Tuning a helical minibinder against a Mesorhizobium DUF3887 protein

A tryptophan on one of the target's strands was the landmark of this site, which also held phenylalanines and several acidic side chains. The target was a DUF3887 domain-containing protein from Mesorhizobium, possibly a single domain of it, and the binder had 90 residues. All structures and effects on binding were computed, and none was measured.

Target sequence: MATLEISSSERDRIERVLQAAISGSWKEFKPLPDEPFSSEKSMLDQFEDSSNRIRRAGANLEKSTGIELQEDGTRFILTKFNSNDGTSIILTLHSTDDSEFSIISIWNFFQGTGPQIVVQ

Starting binder: SLLVYLLLFFLLQYISRAEARKFYEKLRDKAKKNDDEEDIIEFAKKEFDKVVEEMKKKGDERYKTLKDSFEDQLEKILKKVKKYKKSKKQ

Backbone model:
Amino acid sequence: MATLEISSSERDRIERVLQAAISGSWKEFKPLPDEPFSSEKSMLDQFEDSSNRIRRAGANLEKSTGIELQEDGTRFILTKFNSNDGTSIILTLHSTDDSEFSIISIWNFFQGTGPQIVVQ
Amino acid sequence: SLLVYLLLFFLLQYISRAEARKFYEKLRDKAKKNDDEEDIIEFAKKEFDKVVEEMKKKGDERYKTLKDSFEDQLEKILKKVKKYKKSKKQ
Repeated sequence: MATLEISSSERDRIERVLQAAISGSWKEFKPLPDEPFSSEKSMLDQFEDSSNRIRRAGANLEKSTGIELQEDGTRFILTKFNSNDGTSIILTLHSTDDSEFSIISIWNFFQGTGPQIVVQ
Repeated sequence: SLLVYLLLFFLLQYISRAEARKFYEKLRDKAKKNDDEEDIIEFAKKEFDKVVEEMKKKGDERYKTLKDSFEDQLEKILKKVKKYKKSKKQ
């Protein structure tokens, strides 16, 4: 049913988040989740901080993605953006399934705690 | 319980495994005494405020963003738990 590989829809959404952050564009970021934010102010603050850190990291930003499959068949898609300058941004998506029609929401987008690796 | 599992899952994004275990034990003990999800969420919020205060004392500038993120996640976690319980009853 659900797979341990990210879907093309999930991958595309991650890339769009990254591009919005590189551009520094809340306008590009805000419509990316399929469900509204719990708190728009909180997500705006997270986006601005994460975007600033990603832009500061520049071309040396590396990305890794992992999946946490849930009992109800939904999945958390965890992406970590790392760089030499200490950047360690976590993007957590919630995705209802692995199809192109998945409902994808953004749960967080922030600088995580230092040495802990949440995503591989 | 799904609630406590999800709280631990997201706590590991914020704090060390050792600190998360201590937090988890408090959550587990709270949940044994009272299984009201909203009470457990409020307890988690108050306990995380202590983490935020320690970050402030250490000069960890991330405290503001992490506090707001955690509180936002608590709402999403509660909603997911209630939806799961509703579907399981059917």

The binder approached with helices 1 and 4. From helix 1, Leu6, Phe9 and Phe10 gathered around the target's Phe76, while helix 4 reached from the target's Phe110 past Trp107 to the acidic pair Glu71 and Asp72. Each round altered the working design, the best so far, and was compared with it.

The first round tried K76N in helix 4, where the binder's lysine lay against the target's Trp107. Predicted binding was sharply reduced, and the starting design stayed. The complex could not be modelled reliably. Asparagine offers less aliphatic surface to an indole ring, which may have mattered in this sequence context.

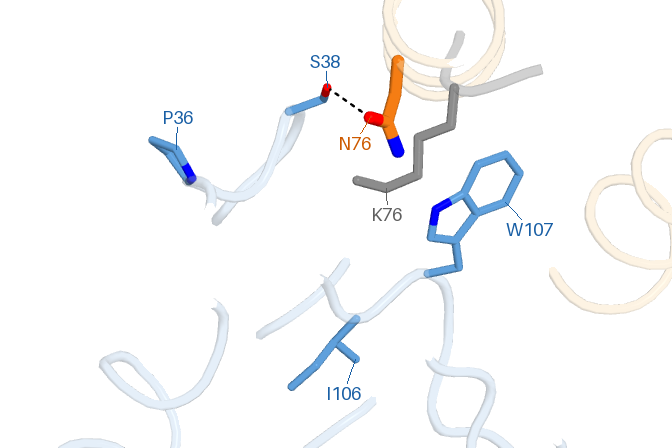
K76N beside the target's Ser38, Ile106 and Trp107, with the old side chain gray, the new one orange and target residues blue. Here and below, any dashes link polar atoms that lie close in one sampled model; the description keeps to bonds found in a majority of the models.

Next came T65I, at a helix 4 threonine that only grazed the target's Gln46. The variant ranked far higher and became the working design. Ile65 settled against the target's Gln46 and Asp49, probably because its larger, nonpolar side chain covered their methylene groups better. Elsewhere, binder Arg17 reached target Pro115, while binder Leu6 left target Phe76.

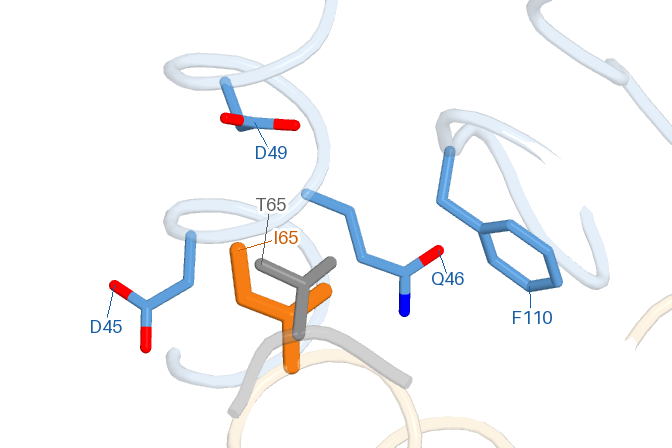
T65I with the target's Asp45, Gln46, Asp49 and Phe110.

E19A removed a helix 2 glutamate that had no lasting contact with the target. It was far inferior by the score and was dropped. Ala19 made no steady contact either, though the binder's Arg17 and Leu6 contacts reverted. These shifts hardly explained so large a loss.

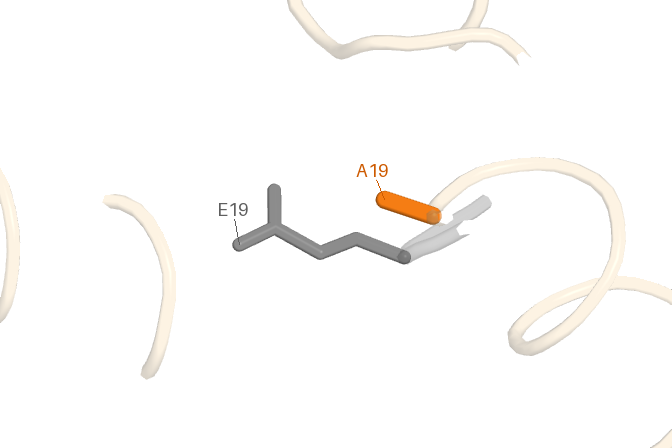
E19A, with no target residue near enough to draw.

The fourth round combined D72L+I77F in helix 4. The binder's Asp72 touched target Ser38 and hydrogen-bonded to Ser42, and its Ile77 brushed target Trp107. The pair was predicted to diminish binding greatly and was discarded. No dependable pose emerged. A lost hydrogen bond or crowding by the new ring could have been responsible.

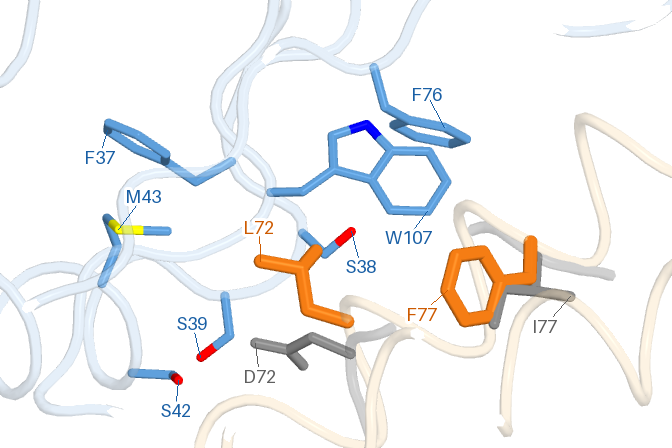
D72L+I77F laid onto the earlier design's pose, near the target's Ser38, Ser42 and Trp107.

Q13L+Y14M moved to helix 1. Binder Gln13 lay against target Ile90 and hydrogen-bonded to Asn108, while binder Tyr14 rested on target Phe110 and bonded through the backbone to Thr113. This variant ranked far lower and was set aside. Its placement on the target was uncertain. Leucine cannot make glutamine's side-chain hydrogen bonds, a plausible cost, but the two changes were not separated.

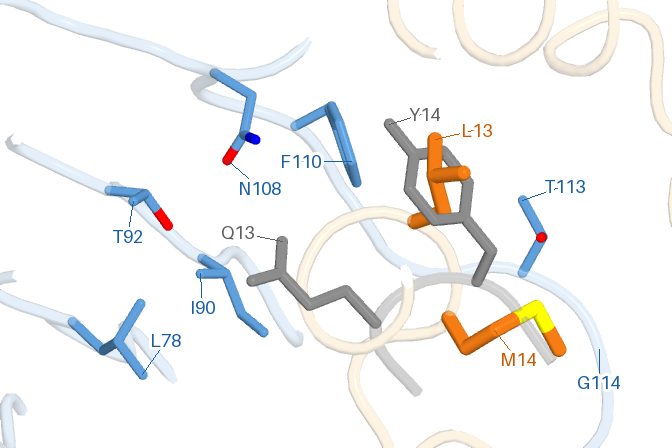
Q13L+Y14M with the target's Ile90, Asn108, Phe110 and Thr113.

In D68G+K76N, the binder's Asp68 had sat near the like-charged target Asp45, and its Lys76 had lain along target Trp107 while bonding to the backbone of Ile106. Predicted binding was improved, and both changes joined T65I in the working design. Gly68 made a backbone hydrogen bond to target Ser42, Asn76 stayed against Trp107, and binder Glu75 found target Ser38. Relief of charge repulsion was a likely contributor. Still, D68G was never tried alone, and Ile65 had arrived since the first round, so either might have made Asn76 acceptable.

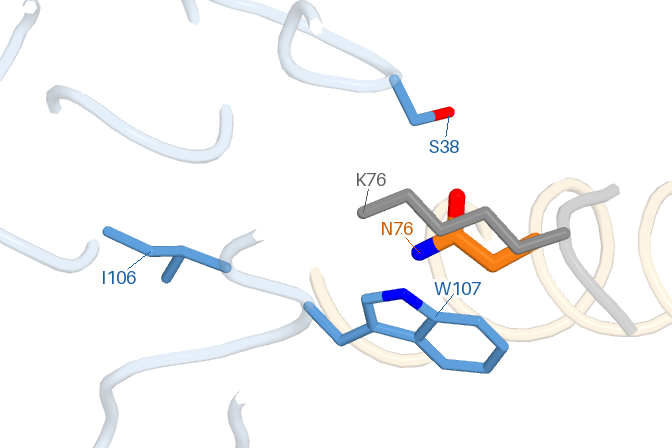
K76N, from the D68G+K76N variant, with the target's Ser38, Ile106 and Trp107.

K80L replaced a well-connected helix 4 lysine. It lay against the target's Gln70, Phe76, His94 and Trp107, formed a salt bridge with target Asp72, and hydrogen-bonded to Thr74 and His94. The leucine variant was much inferior by the score and was not kept. Leu80 retained the aromatic neighbours but none of the polar bonds, suggesting that this pocket favored a polar tip on a long nonpolar stem.

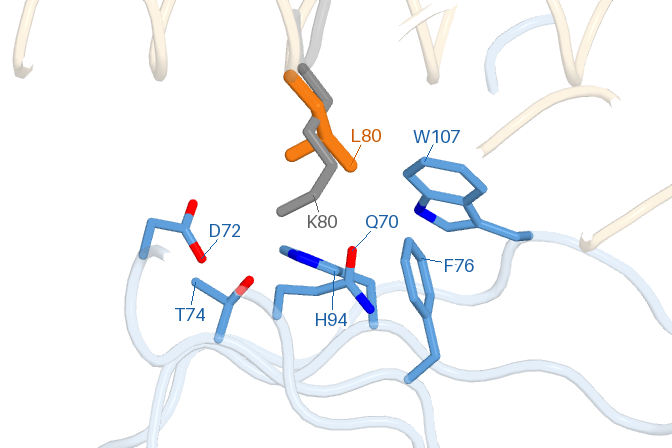
K80L among the target's Gln70, Asp72, Thr74, Phe76, His94 and Trp107.

S16D put a charge in the loop after helix 1, where the binder's serine had no persistent partner on the target. It ranked lower, so the serine stayed. Asp16 just reached target Thr113, and the bonds from binder Gly68 and Glu75 to target Ser42 and Ser38 disappeared. Those distant losses hinted at a small shift in pose.

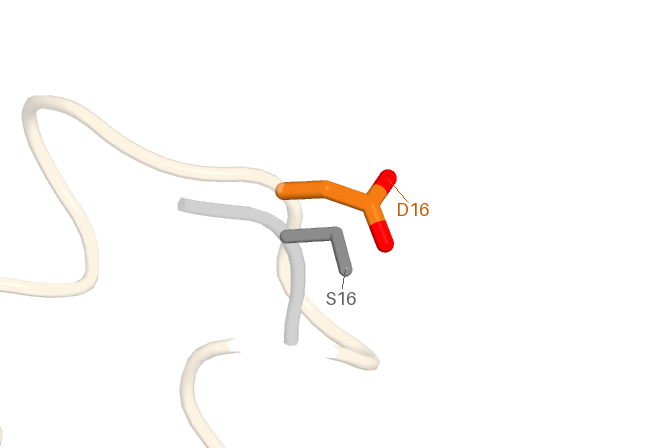
S16D, with no target residue within drawing distance.

In the same loop, I15M exchanged an isoleucine that skimmed the target's Thr113. Predicted binding was reduced, and the change was rejected. Met15 touched Thr113 just as lightly, so the local contacts offered no explanation.

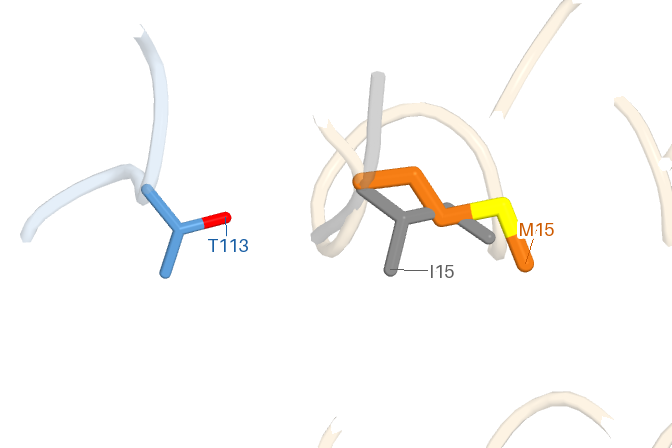
I15M beside the target's Thr113.

Y5K altered the helix 1 tyrosine that hydrogen-bonded to the target's Glu68. The change was predicted to diminish binding severely and went no further. Although lysine could in principle pair with glutamate, Lys5 held no steady contact, and binder Gln13 lost its bond to target Asn108. A flexible chain was apparently a poor substitute for the ring.

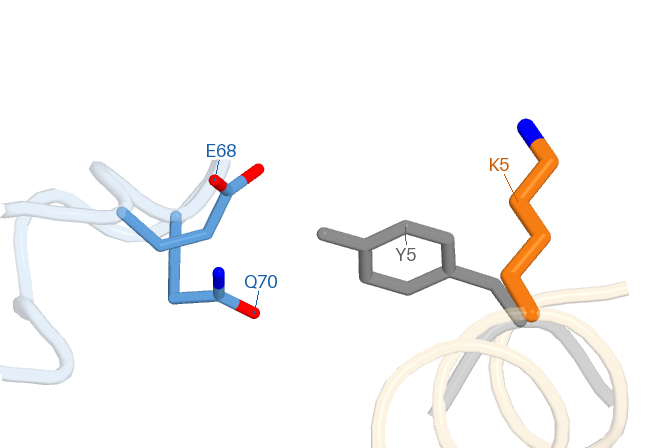
Y5K with the target's Glu68 and Gln70.

Y5V put a small branched residue in place of the same tyrosine, the partner of target Glu68. It ranked far below the working design, which stood. Val5 made no stable contact, probably being too short, and several helix 4 contacts slipped as well.

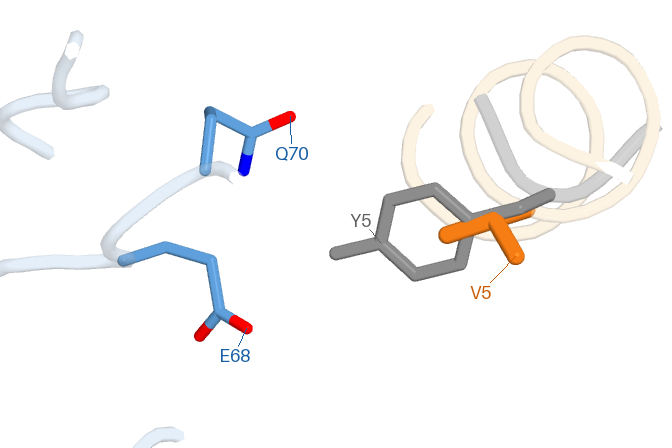
Y5V facing the target's Glu68 and Gln70.

R62M changed a helix 4 arginine that lay along target Gln111 and bonded to its backbone, close to the like-charged target Arg53. Methionine was inferior by the score, so arginine remained. Met62 still touched Gln111 and removed the repulsion, but lost the hydrogen bond, which may have been worth more.

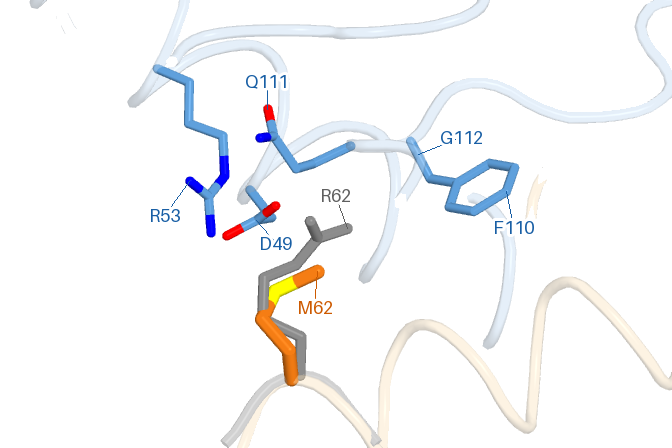
R62M with the target's Arg53, Phe110 and Gln111.

R17K+E19A involved two helix 2 residues, Arg17, now resting against target Ile117, and Glu19, which had no regular target contact. Predicted binding was greatly reduced, and neither change was carried forward. Both new residues lacked steady partners. Since E19A alone had cost heavily on an earlier working design, the lost Ile117 contact could not be singled out.

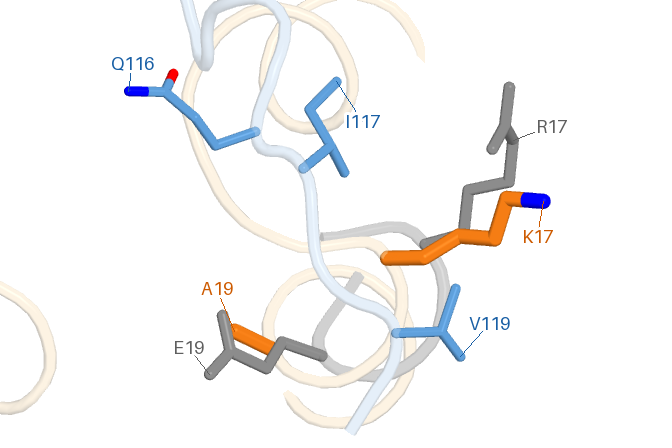
R17K+E19A near the target's Gln116, Ile117 and Val119.

Y14M+A18E revisited binder Tyr14, with its contact to target Phe110 and backbone bond to Thr113, and also changed binder Ala18, which had no settled contact. Predicted binding was essentially unchanged, and the working design was retained. Met14 still covered Phe110 without the Thr113 bond, while Glu18 found no partner. Methionine's tolerance here cast suspicion on Q13L in the fifth round, although the surrounding sequences differed.

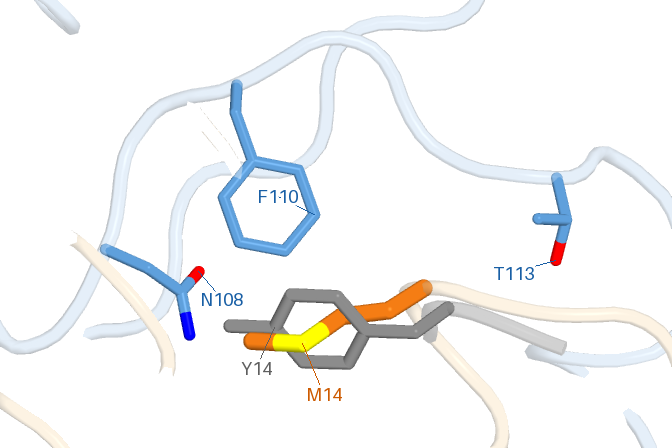
Y14M, from the Y14M+A18E variant, with the target's Asn108, Phe110 and Thr113.

K80E reversed the charge of the binder lysine that bridged to target Asp72 and bonded to Thr74 and His94 amid the aromatic rings. It ranked lower and was not adopted. Glu80 kept only Trp107 as a packing partner and faced the like-charged Asp72. Lysine's polar network again seemed valuable, though the contacts did not explain why glutamate cost less than leucine.

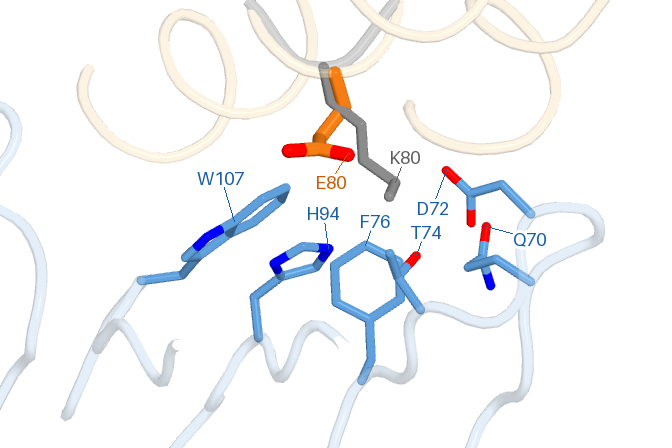
K80E with the target's Asp72, Thr74, Phe76, His94 and Trp107.

Y5F removed just the hydroxyl through which binder Tyr5 bonded to target Glu68. The variant ranked about level, so tyrosine stayed. Phe5 lightly touched the target's Glu68 and Gln70, with no hydrogen bond. Set beside lysine and valine, this suggested that the aromatic ring mattered more than the bond.

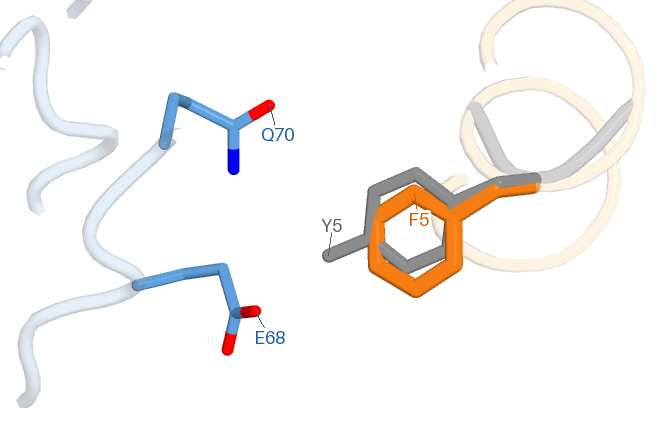
Y5F next to the target's Glu68 and Gln70.

The best design overall carried T65I+D68G+K76N. It was far superior to the start by the score, and its interface was predicted with confidence.

Final binder: SLLVYLLLFFLLQYISRAEARKFYEKLRDKAKKNDDEEDIIEFAKKEFDKVVEEMKKKGDERYKILKGSFEDQLENILKKVKKYKKSKKQ

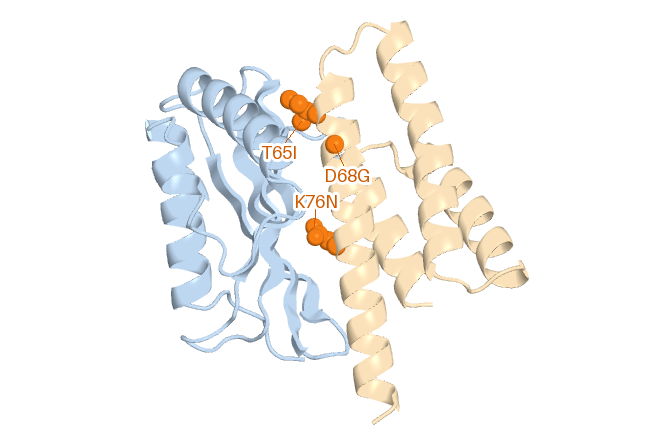
The whole final complex, with the target pale blue, the binder pale orange and side chains differing from the start as orange spheres.

For this target, the predictions favored an aromatic residue at binder position 5, isoleucine at 65 against target Asp49, arginine at 62 beside target Gln111, and lysine at 80 reaching across the aromatic patch to target Asp72. They also favored glycine over aspartate at 68, near target Asp45, tested only together with Asn76. Binder Leu6, Phe9 and Phe10 covered target Phe76 in the final model but were never varied. Position 14 appeared to accept tyrosine or methionine over target Phe110, and, on evidence from paired changes only, the hydrogen-bonding Gln13 and Asp72 of the binder looked worth keeping.

The predictions disfavored lysine or valine at binder position 5, leucine or glutamate at 80, and Asn76 without its accompanying changes. They also argued for leaving the binder's Ile15, Ser16 and Glu19 in place, even though these had little or no contact with the target.